Substitutions in a nanobody against a Burkholderia LprI domain

A phenylalanine closes the target chain, offering an aromatic ring beside an otherwise helical site. The target is a lysozyme inhibitor LprI N-terminal domain-containing protein from Burkholderia, possibly just one domain of it, and the binder is a nanobody. All structures and binding changes here come from a computational model's assessment of predicted interfaces, not from measurements.

Target sequence: MSGNRVMLRWYDETILVLKKIEPQEEPVPTFACAKAVLLTERVICGSFDLAGLDKSVDFSYRQALREARQNPADVVEIRRQQSAWLGERNRCGSDADCIQAAMKRQLEWYASKSF

Starting nanobody: QVQLQESGGGLVQAGGSLRLSCAASGNTDNILIMGWYRQAPGKEREFVAGITSSGSTKYADSVKGRFTISRDNAKNTVYLQMNSLKPEDTAVYYCAVIPLTGNVPNPMYTYWGQGTQVTVSS

This is the structural model for those sequences.
């Protein structure tokens, strides 16, 4: 829950600084936000946390494929799991909590393959 | 950075019980998996039990039915209840966690504790 965002709190000149987001900075997921038509994609494009989780899922997917590249059955399993998960994520619609939970579950799936 | 502190090891007679604990501190906002490995003298470190943040569990065949893993997400603490202990359970038990760090190149890095000795006498 502790964000990496800059927080300015004024009551007696106390300032909490976590992470500075530059004024022109926008969330950058793995897909083109200009072409996003799904409600789920639009929500991700407006959220630094969800865009970050999106990148983490994509990184984990690509890493899993690289590690399995010599085993066709594992590659099929990974591709099938990722595709099914994408459907689950998109069924969240615009519910940001649902989207976040789906992303964390998929990251757990990738982590559990190596644990 | 995640720091792990194990506790609960010790000497126990065969048939007895022990409860291991491992508390995670530091950057613990999202810990995806917590679990336990063990290493007996002269052997490779082996998986014992793991639990996801959603509560899904896995156990090594050698401990199924005797060991129970649980986790308190609010405290970032994982527990291993070890019942019906046998001399072959003697080992150093290591806590392991995989946290999520959403902005780093290696989101799935495993962190290890220093280990706690469990000795089961016959």
């Amino acid at each position: 829950m502790s964000g990496n965002r800059v927080m300015l709190r004024w009551y007696d000149e106390t300032i909490l600084v976590l992470k500075k987001i530059e004024p022109q900075e926008e969330p950058v997921p793995t897909f083109a936000c200009a072409k996003a038509v799904l409600l789920t994609e639009r929500v991700i494009c407006g959220s630094f946390d969800l865009a970050g989780l999106d990148k983490s899922v994509d990184f984990s997917y690509r890493q899993a494929l690289r590690e399995a590249r010599q085993n066709p059955a594992d590659v099929v399993e990974i591709r099938r799991q990722q595709s099914a998960w994408l459907g689950e994520r998109n069924r969240c619609g615009s519910d940001a909590d649902c989207i976040q939970a789906a992303m964390k579950r998929q990251l757990e799936w990738y982590a559990s393959k190596s644990f | 950075q995640v720091q792990l502190q194990e506790s609960g090891g010790g000497l126990v007679q065969a048939g007895g019980s022990l409860r291991l604990s491992c508390a995670a501190s530091g950057n613990t906002d999202n810990i995806l998996i917590m679990g336990w490995y063990r290493q007996a003298p002269g052997k490779e470190r082996e998986f014992v039990a793991g639990i996801t943040s959603s509560g899904s569990t896995k156990y090594a065949d050698s401990v199924k039915g005797r060991f129970t893993i649980s986790r308190d997400n609010a405290k970032n603490t994982v527990y291993l209840q070890m019942n019906s202990l046998k001399p072959e359970d003697t080992a150093v038990y290591y806590c392991a966690v995989i946290p999520l760090t959403g902005n780093v190149p290696n989101p799935m890095y495993t962190y290890w504790g220093q280990g706690t000795q469990v000795t089961v006498s016959s």

Residues are numbered sequentially along each chain, not by an antibody scheme. CDR1, CDR2 and CDR3 are the nanobody's binding loops. Each mutant is made from, and compared with, the best design so far.

Is Ser54Ile a good idea or a bad one for binding? A bad one, with a large predicted drop. The binder's Ser54, in CDR2, hydrogen-bonds to the target's Glu108. Isoleucine has no hydroxyl to offer that carboxylate, which may be why the mutant has no reliable modelled pose.

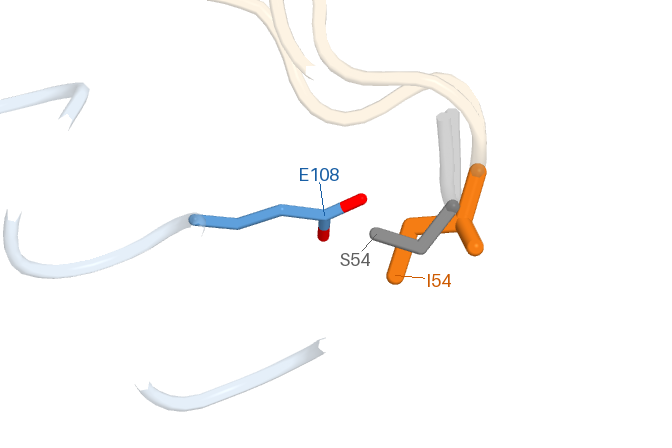
Ser54Ile beside target Glu108, with the old side chain gray, the new one orange and target residues blue. These views use one predicted model apiece and draw its polar contacts as dashes; only those that persist from model to model count as bonds in the text.

Before Ser53Arg goes on an order sheet, does it hurt binding? Yes, predicted binding suffers. The binder's Ser53, also in CDR2, hydrogen-bonds to target Glu108 through both backbone and side chain. Arginine could complement the charge, but the mutant's placement is uncertain. Its long side chain may not suit such a close approach.

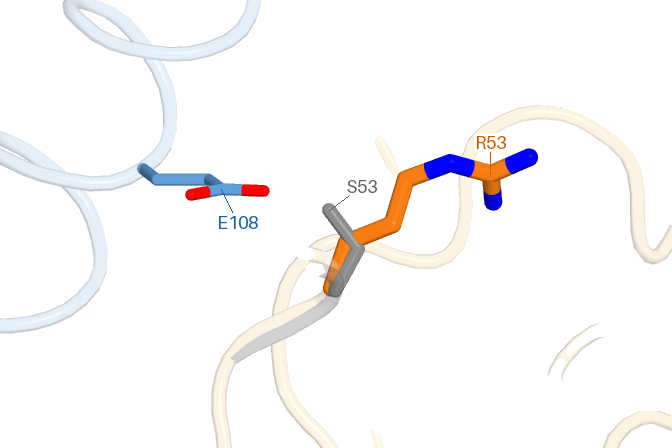
Ser53Arg, laid onto the earlier pose, with target Glu108.

After Ser53Gly, does the binder hold the target more or less avidly? Less avidly, the model suggests. Glycine removes the hydroxyl that meets target Glu108, and again no dependable pose emerges. Since both a larger and a smaller residue fall short, this position seems to favor serine's short polar side chain.

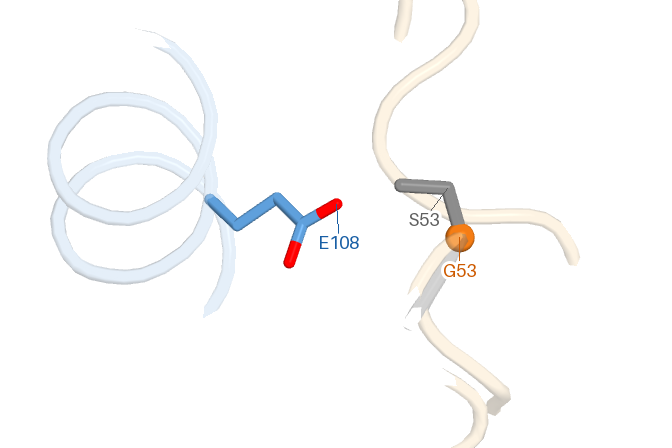
Ser53Gly, laid onto the earlier pose, with target Glu108.

Is Ala96Tyr bad news for binding? Yes, binding is predicted to weaken. The binder's Ala96, at the base of CDR3, rests against the target's terminal Phe115, as do binder framework residues Tyr37 and Phe47. Another ring probably crowds that space, although the mutant's pose is too uncertain to show it.

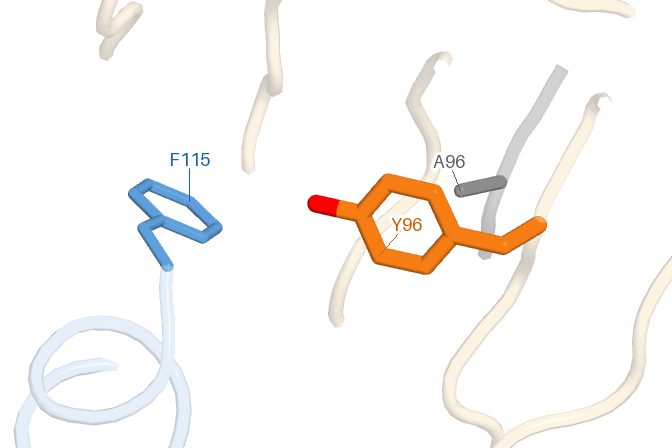
Ala96Tyr with target Phe115.

Does Asn30Glu make a better, worse or equivalent binder? A better one, as modelled. In CDR1, the binder's Asn30 hydrogen-bonds to and lies against target Lys104. Glutamate forms a salt bridge instead, and the opposite charges plausibly account for the gain. Binder Ser54 adds a backbone hydrogen bond to target Glu108, while binder Leu100 leaves target Leu107. Glu30 is carried forward.

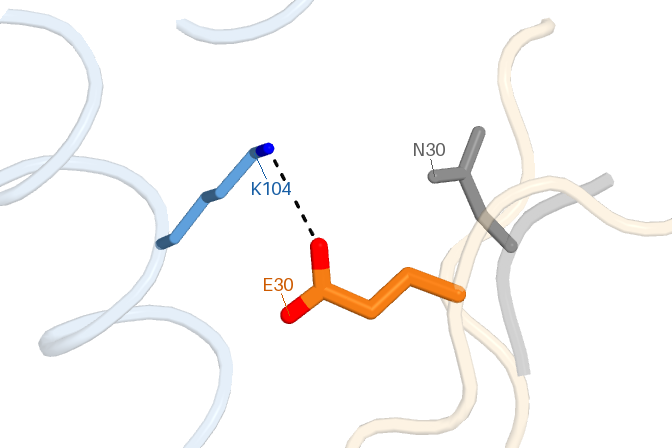
Asn30Glu with target Lys104.

If Ile98Leu were built, would it beat the best design so far? Probably not; it is predicted to fall far short. The binder's Ile98, in CDR3, touches target Ala111 and Phe115, whereas leucine keeps only Ala111. Binder Leu100 reaches target Leu53, but binder Leu32 loses target Ala111, and binder Ser54 loses its backbone bond to target Glu108. The two side chains are the same size, so branching seems to matter here.

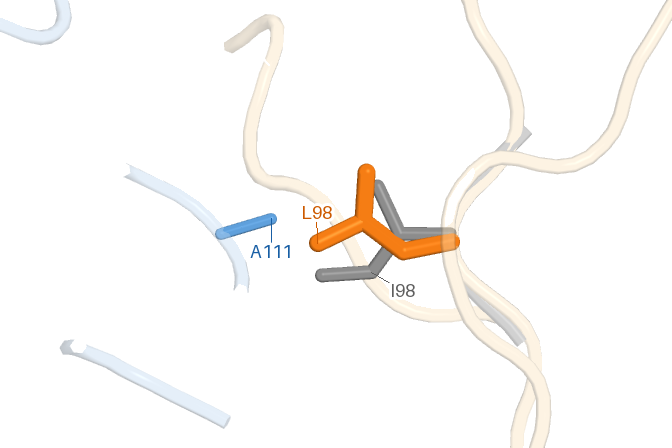
Ile98Leu with target Ala111, the old binder laid onto the new pose.

Would Val104Pro be a good or a bad idea? A good one, as predicted affinity rises. The binder's Val104, in CDR3, only grazes target Ser56, while proline settles against target Gly52 and the binder repositions. Binder Pro105 gains a backbone hydrogen bond to target Ser56, binder Pro107 trades target Phe59 for Leu107, and binder Met108 leaves target Ala111. Proline restricts the backbone and may steady a useful loop shape. Pro104 joins Glu30.

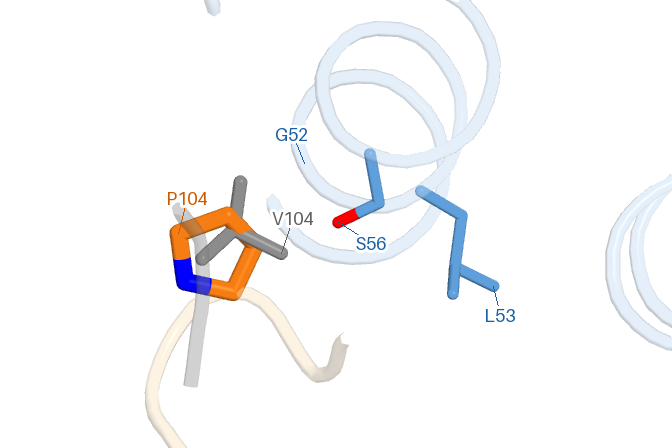
Val104Pro with target Gly52, Leu53 and Ser56, the old binder laid onto the new pose.

Would ordering Ala96Ile mean giving up binding? Yes, a great deal of it, by prediction. Isoleucine still contacts target Phe115, and binder Lys58 now touches that residue and hydrogen-bonds to its backbone. However, binder Tyr37 loses its own bond to that backbone, binder Leu32 leaves target Ala111, and binder Ser54 loses its backbone bond to target Glu108. As with tyrosine, extra bulk at position 96 seems to upset the surrounding fit.

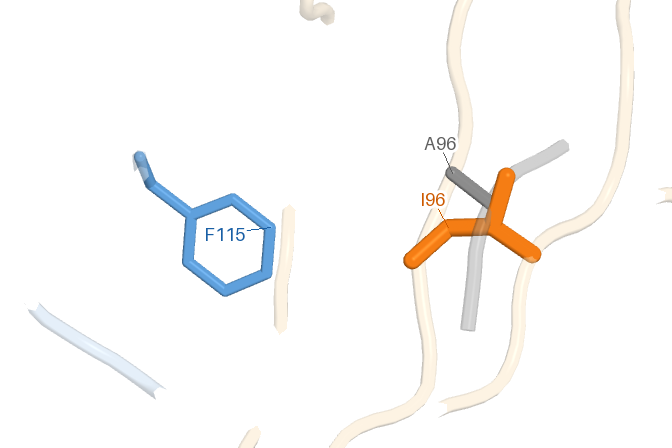
Ala96Ile with target Phe115.

With Asn103Tyr, is the target bound more or less avidly? Less avidly, it appears from the model. The binder's Asn103, in CDR3, has no lasting target contact. Tyrosine lies against target Phe48 and Gly52 and hydrogen-bonds to the Phe48 backbone, while binder Pro104 gains target Lys55. These additions do not explain the decline, but they show that more contact need not mean a better design.

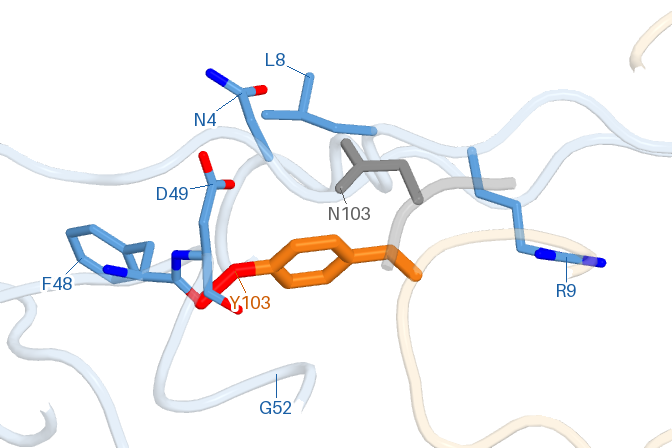
Asn103Tyr with target Asn4, Leu8, Arg9, Phe48, Asp49 and Gly52.

Does Ser54Lys spell trouble for binding? Yes, predicted binding suffers badly. The binder's serine bonds to target Glu108 through backbone and side chain. Lysine gives up that pairing and lies against target Arg105, bringing positive charges together. The binder shifts, and its Met108 meets target Tyr110. Repulsion may add to the cost, but what lysine shares with isoleucine is the missing hydroxyl.

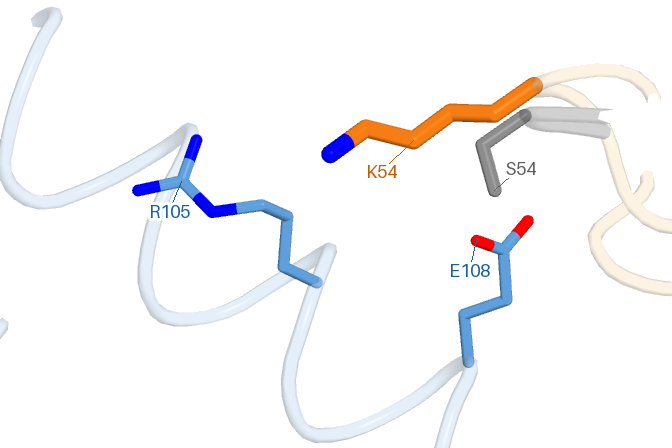
Ser54Lys with target Arg105 and Glu108.

Is the Tyr109Lys mutant better, worse or equivalent? Worse, according to the prediction. Neither residue at this CDR3 position keeps a steady hold on the target. The pose moves, bringing binder Pro104 against target Lys55 and binder Met108 against target Gln63 and Ser114. Those contacts leave the decline unexplained.

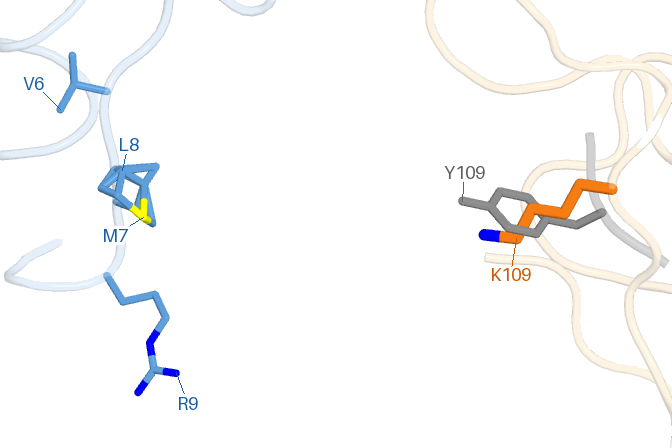
Tyr109Lys with target Val6, Met7, Leu8 and Arg9.

Assuming Tyr109Asp were made, would it outdo the best design so far? Probably not; it is expected to bind less well. Aspartate also makes no persistent target contact, so the interface offers no explanation. With either charge faring worse, the tyrosine ring may help support the binder's own loop.

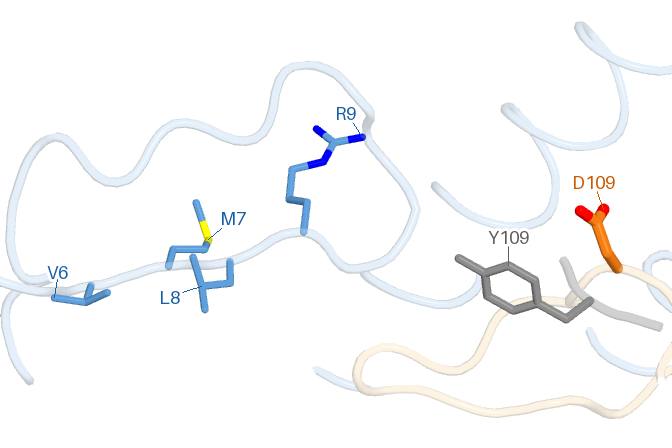
Tyr109Asp with target Val6, Met7, Leu8 and Arg9.

Is Gly102Pro a good move or a bad one? A good one, with higher predicted affinity. The binder's Gly102, in CDR3, has no stable target contact, and proline merely brushes target Gly52, Leu53 and Ser56. Yet the pose changes: binder Thr52 hydrogen-bonds to target Glu108, and binder Asn106 meets target Phe59. Binder Pro107 trades target Leu107 for Ser56, binder Pro104 leaves target Gly52, and binder Pro105 loses its bond to target Ser56. The benefit is probably indirect, through a stiffer, reshaped loop. Pro102 is kept alongside Glu30 and Pro104.

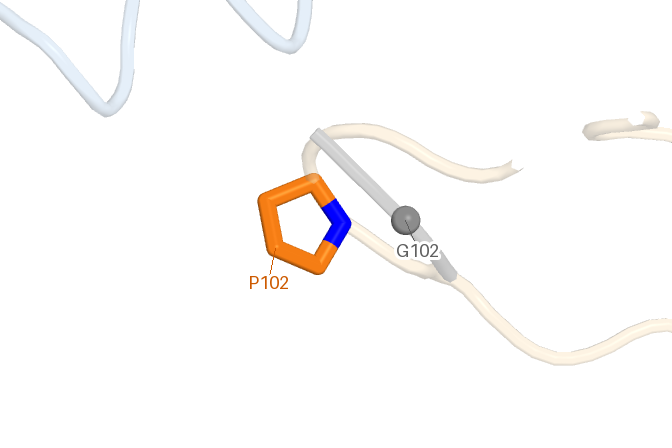
Gly102Pro, the old binder laid onto the new pose, with no target residue near enough to draw.

Before Glu30Asn is ordered, does it hurt binding? Yes, the predicted loss is large. Restoring asparagine replaces the salt bridge to target Lys104 with a glancing touch. Binder Pro104 gains target Lys55, but binder Leu32 loses target Ala111, and target Glu108 loses its bonds to binder Thr52 and the Ser54 backbone. The charge pair appears to help seat both CDR1 and CDR2, even with the new prolines present.

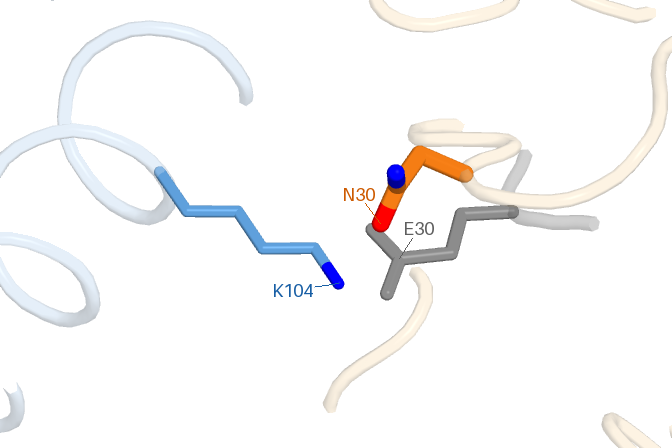
Glu30Asn with target Lys104, the old binder laid onto the new pose.

Does Pro105Tyr make binding more or less avid? Much less avid, in the model. Both residues at this CDR3 position only skim target Phe59. Binder Pro104 picks up target Lys55, but binder Asn106 leaves Phe59, and hydrogen bonds vanish between binder Thr52 and target Glu108 and between binder Lys58 and the target's Ser112 backbone. This proline, too, probably matters by shaping the loop.

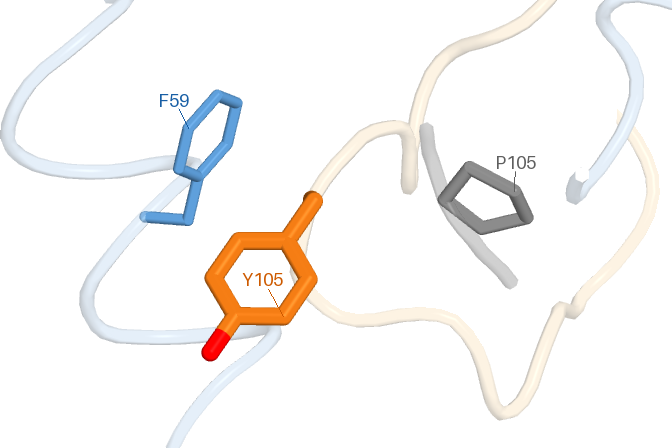
Pro105Tyr with target Phe59, the old binder laid onto the new pose.

Is Ile33Val bad news for binding? No, the predicted effect is about neutral. The binder's Ile33, in CDR1, contacts target Ala111, Ser112 and Phe115. The shorter valine loses Ser112 but keeps the hydrophobic partners, which seem to be enough. With no clear gain, isoleucine stays.

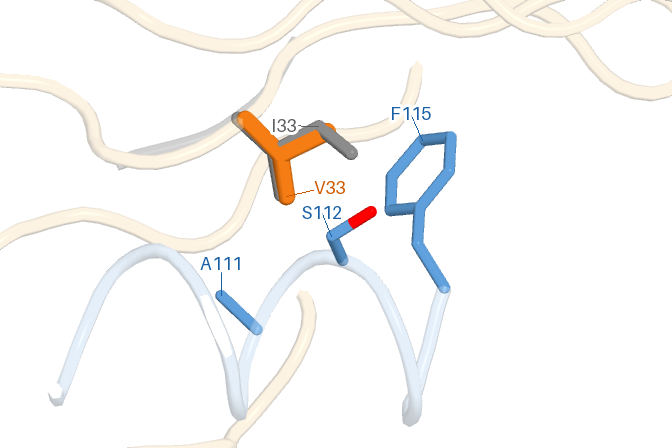
Ile33Val with target Ala111, Ser112 and Phe115.

The best design overall carries Asn30Glu, Gly102Pro and Val104Pro. It is predicted to bind far better than the starting nanobody, and its interface is modelled with confidence.

Final nanobody: QVQLQESGGGLVQAGGSLRLSCAASGNTDEILIMGWYRQAPGKEREFVAGITSSGSTKYADSVKGRFTISRDNAKNTVYLQMNSLKPEDTAVYYCAVIPLTPNPPNPMYTYWGQGTQVTVSS

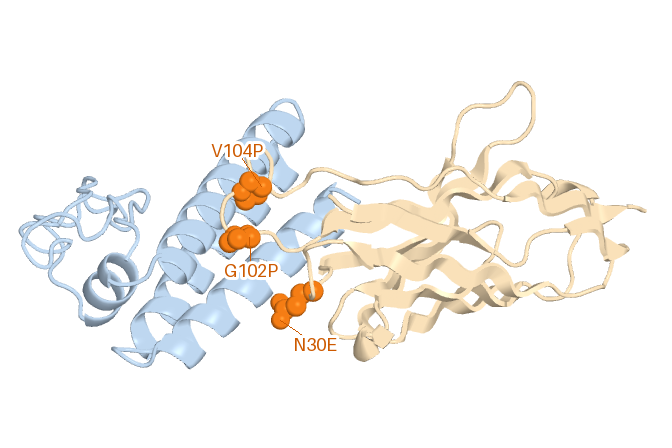
The whole final complex, with the target pale blue, the binder pale orange and the side chains that differ from the start as orange spheres.

Against this target, the predictions favor an acidic side chain at binder position 30, facing target Lys104, and small hydroxyl side chains at binder positions 52 to 54, around target Glu108. They favor a snug hydrophobic fit around target Ala111 and Phe115, supplied by binder Leu32, Tyr37, Phe47, a small Ala96, Ile98 and either isoleucine or valine at 33. In CDR3 they favor prolines at 102, 104 and 105, apparently for loop shape, with binder Asn106 and Pro107 against target Phe59 and binder Met108 against target Ser60, Tyr110, Ala111 and Ser114.

The predictions argue against replacing the binder's serines at 53 and 54, removing the charge at 30, enlarging position 96 or changing the branching at 98. They also disfavor tyrosine at 103 or 105 and a charge at 109, even though those binder positions start with little or no target contact.